# A nanobody interface with a DUF4829 domain-containing protein

The starting design is a 122-residue nanobody that lays its CDR2 along a strand and an adjacent helix of its target, a DUF4829 domain-containing protein from Bacillaceae. All structures and outcomes here are computed predictions, not laboratory results.

Target sequence: MSEEELKSYELFGKEYDTNYLKGFSPEKIILIYIHSAVIDDIEAIYSLTYIDGELPDFDTFKEKYYKNLNISNLEIALDFRYYDSIKIKQEDSNGILVELMVNYGRYTVSTLMGLKKENDIWKIELSDLFKK

Starting nanobody: QVQLQESGGGLVQAGGSLRLSCAASGNISGNDSMGWYRQAPGKEREFVAGIKWEVLFNYADSVKGRFTISRDNAKNTVYLQMNSLKPEDTAVYYCAVARGGWDVKRGNPDYWGQGTQVTVSS

Here is the predicted structure of the unmutated complex.
Amino acid sequence: MSEEELKSYELFGKEYDTNYLKGFSPEKIILIYIHSAVIDDIEAIYSLTYIDGELPDFDTFKEKYYKNLNISNLEIALDFRYYDSIKIKQEDSNGILVELMVNYGRYTVSTLMGLKKENDIWKIELSDLFKK
Amino acid sequence: QVQLQESGGGLVQAGGSLRLSCAASGNISGNDSMGWYRQAPGKEREFVAGIKWEVLFNYADSVKGRFTISRDNAKNTVYLQMNSLKPEDTAVYYCAVARGGWDVKRGNPDYWGQGTQVTVSS
């Protein structure tokens, strides 16, 4: 990240205003999201979440996150915070599906992350995972 | 108690495709790891592919890019799509589930299916 991007990220971390992340690449948003999962920053996770339809209020999101997603998000974040490769698997007008990959030698681990662009800000799409 | 039933094995020409299915009965959560092992005659059983939470995938290097694992948690079913099959893929394929472990590849799975034969002719 550039010095300017680091300052913008620091401001995001204080206010949870995703406007500070305008123009950040999908890869940078993924890294911020992964870090947020590692440090259990639920406000950052919420602010970076896209849900098709209506995003629930923060308290409802927090309850469902810790019930359904917290453990999986943390395990995925720990596996992929130092990914070996990133690949766009699918792209349309305002969304992408991204594959992260780690090569452990005899086996490869990968995960899929969907992102949607909302007001020129990339956000992590959790609609399918969250609603389980 | 978990019971695993494989289906979809058979005979196929090299370069062909098969899709294996494994239906699980009993309590399986998204936190449990499901996957596939295979055993060729005279060889030890080896890991092929594993999945956790429908989105965390593990593949043996020998099948990466040719095999795709997927999971339907609502149906407690795991699938293995096998493309570009080679004679060396010939084996009995076993469905497996691991509880409390990190994923199915790391240790002995807690439950095994009966196996389904896949034979790839040249």

Numbering is sequential along each chain, and residues are the nanobody's unless assigned to the target. F57, Y59 and framework residue D61 pair backbone to backbone with target S110, T108 and R106, respectively. K52 and W53 face the helix, L56 lies between helix and strand, and K105 of CDR3 rests against target Y107. Each variant is built from and compared with the reference, the best design so far.

## CDR2 and the target strand

K52N+F57S+K105L alters the lysine salt-bridged to target E75, the phenylalanine lying along target S110, T111 and L112, and the lysine against target Y107. The predicted effect on binding is strongly negative. No reliable pose emerges. Losing the salt bridge and the ring together may be too costly, although their contributions cannot be separated.

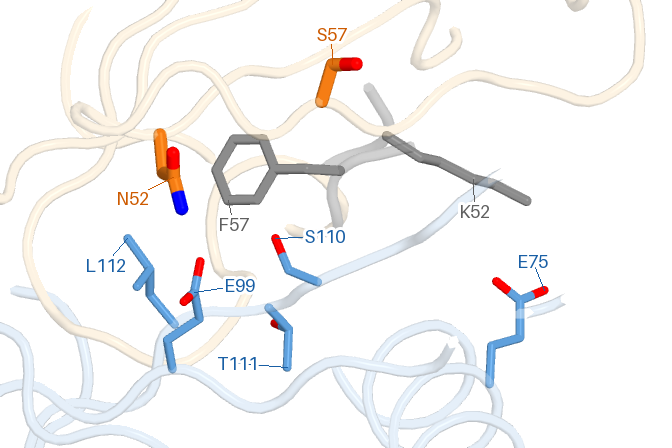
F57S and K52N near target E75 and S110 to L112, with old side chains gray, new ones orange and target residues blue. Here and below, any dashes link polar atoms that lie close in one sampled model; some don't hold up in repeat predictions, and the text doesn't count them.

V55P+R106K replaces a valine whose backbone hydrogen-bonds to target T111 and an arginine with no lasting contact. Compared with the reference, this variant shows a large loss of predicted affinity. Its placement is uncertain, plausibly because proline lacks an amide hydrogen and constrains the backbone where it meets the strand.

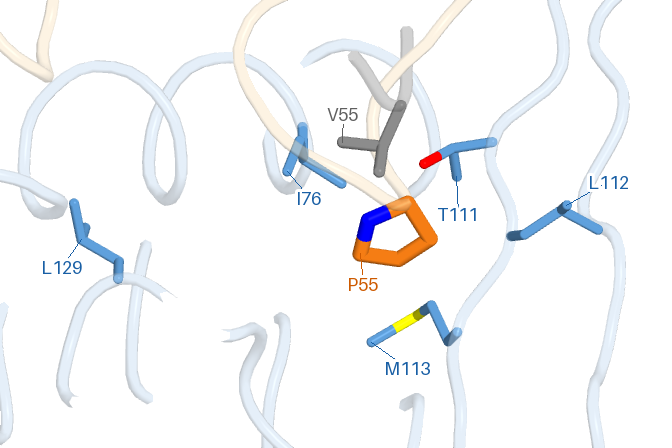
V55P beside target I76, T111 and L112.

K52H+K105A changes the partners of target E75 and Y107. The prediction is that binding is sharply down. The nanobody finds no convincing position. Histidine is shorter than lysine and mostly uncharged, and alanine offers little surface, so both contacts may be lost without compensation.

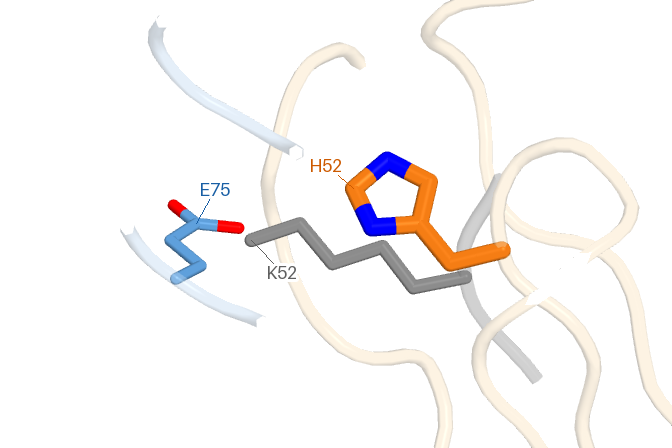
K52H beside target E75.

F57Q+Y59S replaces the aromatic residues whose backbones pair with target S110 and T108. When these mutations enter the reference, modelled binding is greatly weakened. No dependable pose remains. Glutamine and serine can make the same backbone bonds, which suggests that at least one of the original side chains helps support the pairing.

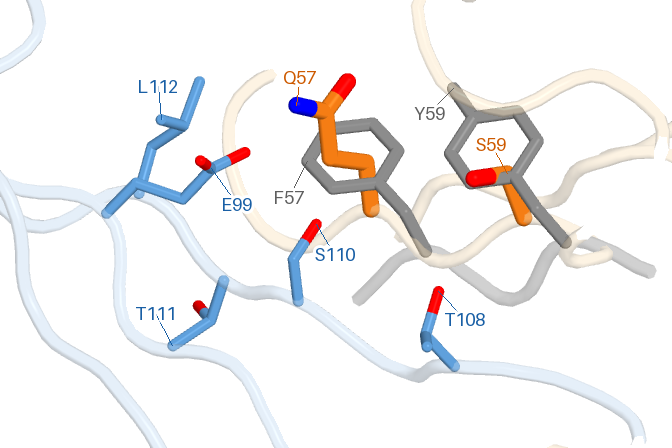
F57Q and Y59S along target T108 and S110 to L112.

## The helix face and its surroundings

L56Y+W102R changes the leucine touching target F80 and V109, and a CDR3 tryptophan with no persistent contact. The computed effect on binding is positive, and the variant becomes the reference. Y56 keeps the leucine's partners, adds target I76 and D79, and hydrogen-bonds to that aspartate, while F57 loses its packing against target S110. Tyrosine seems suited to a hydrophobic patch with an acidic rim. R102 makes no stable contact, though an indirect contribution remains possible.

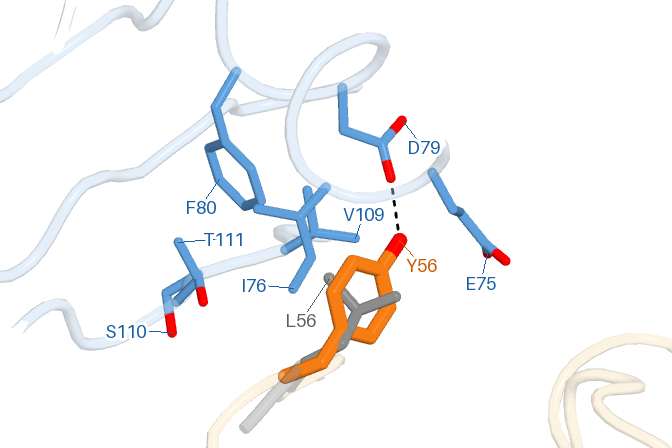
L56Y among target I76, D79, F80 and V109.

F57D+G101R+D103G alters the ring against target L112, a glycine grazing target E75, and an aspartate close to that same negative charge. Relative to the reference, predicted affinity falls steeply. The complex has no well-defined arrangement. Any relief of repulsion may be outweighed by aspartate's poor fit in a strand or by a reshaped CDR3.

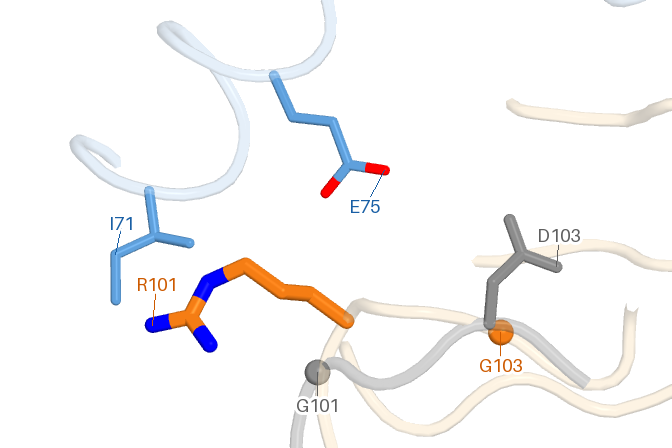
G101R and D103G near target I71 and E75, with the variant laid onto the earlier design's pose.

W53S+K105I replaces the tryptophan covering target S72, E75 and I76 and the lysine against target Y107. Here predicted binding is far down. I105 still meets target Y107, but S53 has no lasting partner. N31 gains a hydrogen bond to the backbone of target N68, and F57 gains packing against target E99 and S110. These apparently cannot replace the broad tryptophan ring.

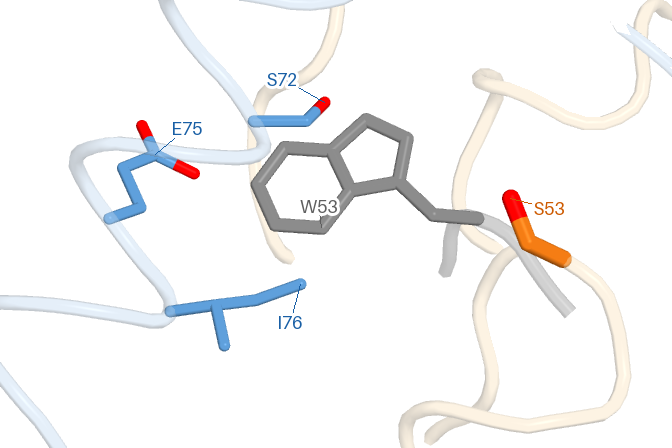
W53S facing target S72, E75 and I76.

## The strand pairing and its flanks

F57L+N58D+Y59P changes the stretch that pairs with target S110 and T108 and touches target V109 and L112. With these mutations in the reference, binding is predicted to weaken. The nanobody adopts a different pose, in which none of the new residues holds a contact. Proline probably interrupts the strand pairing, though its neighbours may contribute.

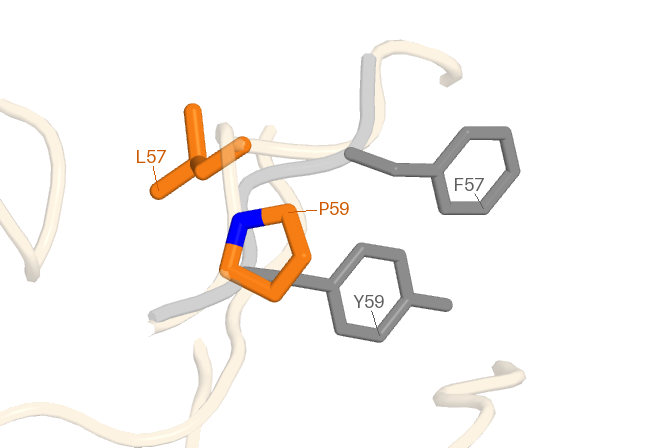
F57L and Y59P, with the old binder laid onto the new pose and no target residue close enough to draw.

V55P+Y59W alters the valine now hydrogen-bonded to target T111 and L112 and the tyrosine paired with target T108. The expected effect on binding is severely negative. No credible pose is found. As in the earlier V55P variant, proline may disturb the backbone bonds, and the bulkier tryptophan could add strain.

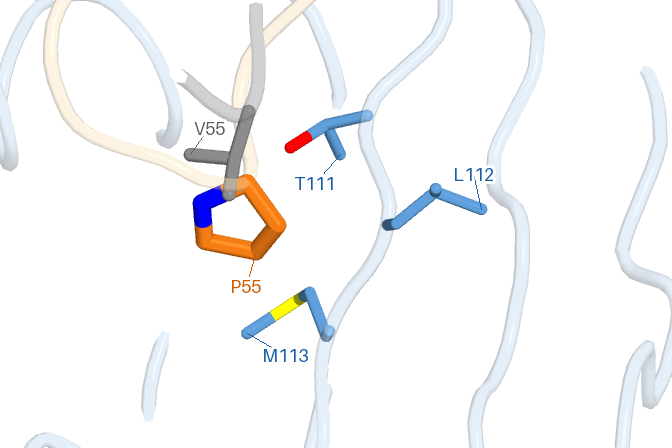
V55P beside target T111, L112 and M113.

E54T+Y56N+D103E changes a glutamate without a regular partner, the tyrosine among target I76, D79, F80 and V109, and the aspartate near target E75. Against the reference, this nanobody shows a major loss of computed affinity. It cannot be placed reliably. Asparagine is probably too small and polar for the hydrophobic patch, while D103E retains the negative charge.

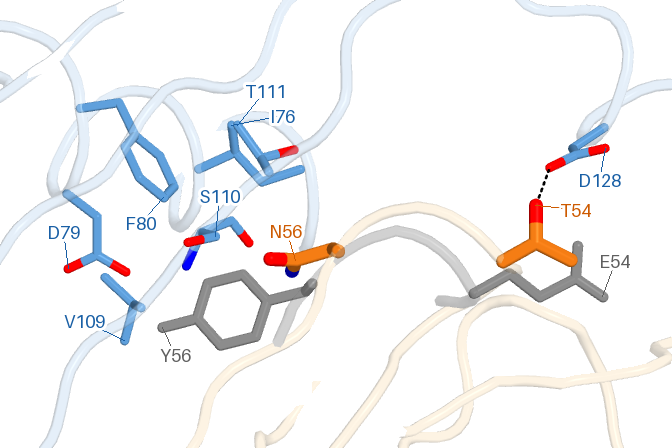
Y56N and E54T with target I76, D79, F80, V109 and D128.

W53T+Y56M removes both rings facing the target helix between S72 and F80. The prediction has binding heavily down. The pose is again unresolved. Methionine resembles the leucine that position 56 originally accommodated, so losing the tryptophan may matter at least as much as losing the tyrosine.

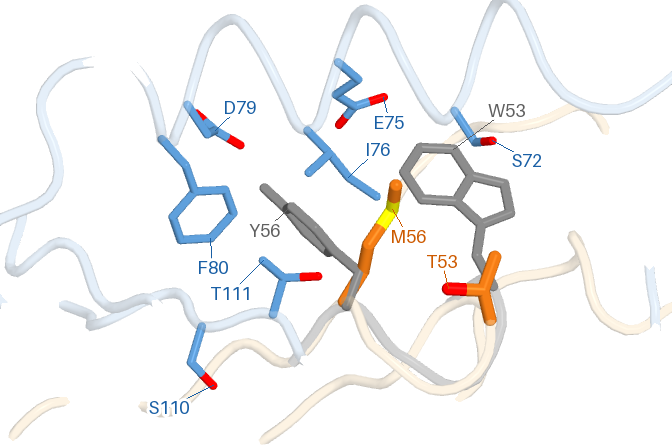
Y56M and W53T near target S72, I76, D79 and F80, with the variant laid onto the earlier design's pose.

G101A+K105L changes the glycine brushing target E75 and the lysine on target Y107. When the pair is introduced, predicted binding is essentially unchanged, and the reference is retained. A101 has no consistent contact, L105 stays against target Y107, and N58 now reaches that ring too. Leucine can apparently stand in for the hydrocarbon part of lysine.

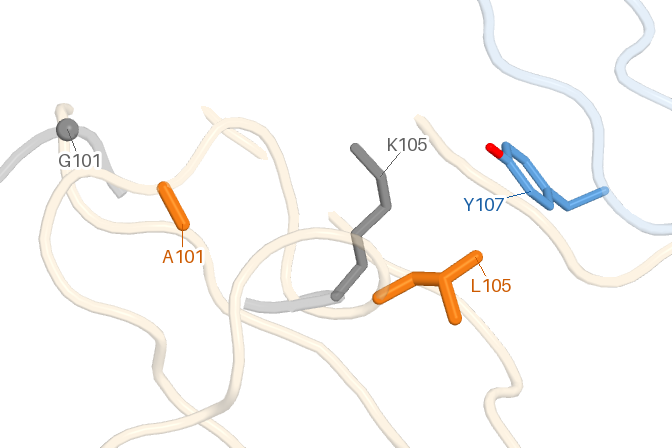
K105L and G101A with target Y107.

F57L+Y59L substitutes the aromatic residues paired with target S110 and T108, the former also touching target L112. The modelled effect on binding is negative. Both leucines keep the backbone bonds, and L57 still meets target L112, so the contacts do not explain the decline.

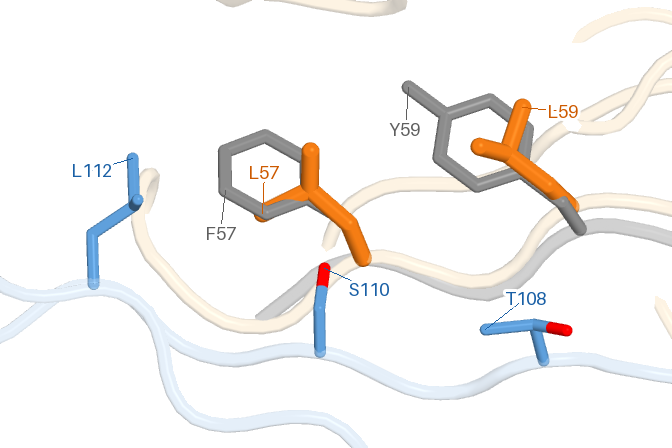
F57L and Y59L along target T108, S110 and L112.

E54P+Y56M+Y59L alters the unengaged glutamate, the tyrosine bonded to target D79 and the tyrosine paired with target T108. In comparison with the reference, much of the predicted affinity is lost. No trustworthy pose results. Proline may distort the CDR2 turn, and methionine cannot reproduce the hydroxyl's hydrogen bond.

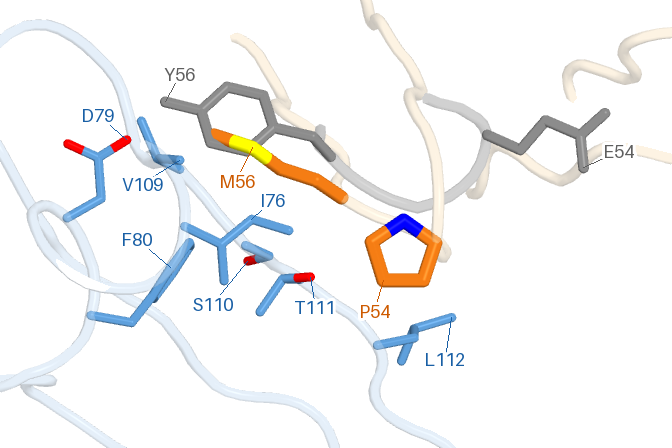
Y56M and E54P near target I76, D79, F80 and V109 to L112.

## Contacts across strand and helix

V55A+N58A trims the valine contacting target T111 and L112 and the asparagine against target V109. Predicted binding is up, and both mutations pass into the reference. A55 keeps only the backbone pairing with target L112, and A58 skims target T108 and V109. At the helix, N31 gains hydrogen bonds to target S72 and the target N68 backbone. K52 trades its salt bridge for a hydrogen bond to target S72, and W53 leaves target E75. Smaller side chains along the strand may let the nanobody settle differently against the helix.

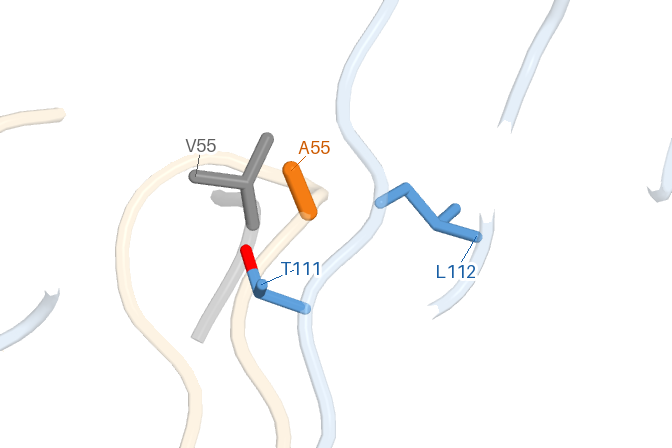
V55A beside target T111 and L112.

K52L+F57K+K105R changes the lysine bonded to target S72, the phenylalanine paired with target S110, and the lysine that now salt-bridges target D79 and touches target Y107 and V109. Introducing them improves predicted binding, making this variant the reference. L52 leans on target S72, K57 preserves the backbone bond, and R105 retains target D79 and Y107.

Nearby, W53 moves from target S72 and I76 toward target L69, Y56 gains a hydrogen bond to the target E75 backbone, and A55 exchanges its bond with target L112 for packing. No single mutation can be credited, but position 52 may be easier to change once its salt bridge has gone, and position 57 evidently need not be aromatic.

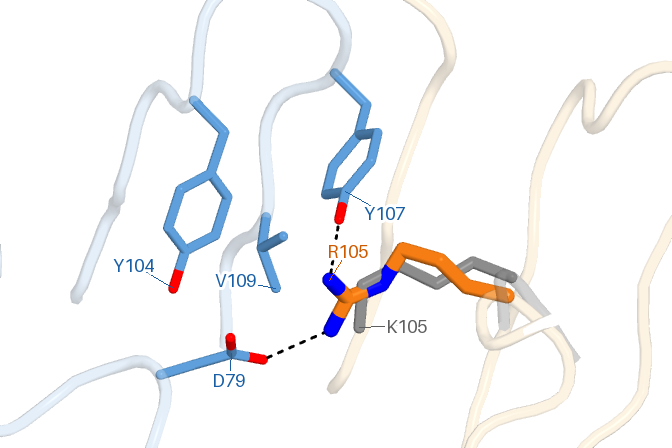
K105R among target D79, Y104, Y107 and V109.

W53S+G100S replaces the tryptophan now against target L69 and L129 and a glycine in glancing contact with target I71. The predicted effect on binding is strongly negative. S53 holds no contact, and S100 merely grazes target I71. N31 loses its bond to target S72 and Y56 its packing against target D79, although A55 regains bonds to target T111 and L112 and D61 reaches target Y107. The tryptophan again appears to anchor the helical side.

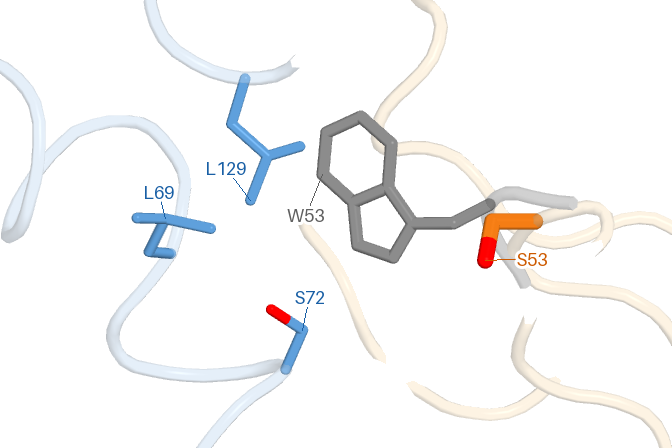
W53S near target L69, S72 and L129.

## The interface as a whole

The best design carries K52L+V55A+L56Y+F57K+N58A+W102R+K105R. It is predicted to bind far better than the starting nanobody, and its interface is modelled with confidence.

Final nanobody: QVQLQESGGGLVQAGGSLRLSCAASGNISGNDSMGWYRQAPGKEREFVAGILWEAYKAYADSVKGRFTISRDNAKNTVYLQMNSLKPEDTAVYYCAVARGGRDVRRGNPDYWGQGTQVTVSS

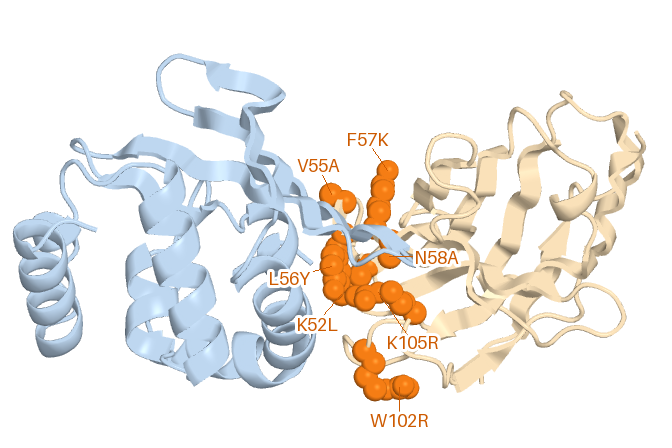
The final complex, with the target pale blue, the nanobody pale orange and side chains that differ from the start as orange spheres.

The predictions favor a binder whose backbone at positions 57, 59 and 61 pairs with target S110, T108 and R106. Lysine is acceptable at 57, and alanines at 55 and 58 are favored together. Tyrosine is best retained at 59, since every variant replacing it fares worse, although always alongside other mutations.

Toward the helix, they favor large rings: tryptophan at 53 against target L69 and L129, and tyrosine at 56, covering target I76, F80 and V109 while hydrogen-bonding to target D79. Leucine at 52 and the polar N31 meet target S72. In the best design, arginines at 105 and 106 form salt bridges with target D79 and E75, though leucine at 105 can also cover target Y107.

The predictions argue against proline in CDR2, small polar residues at 53 or 56, and giving up several established contacts at once with nothing to replace them.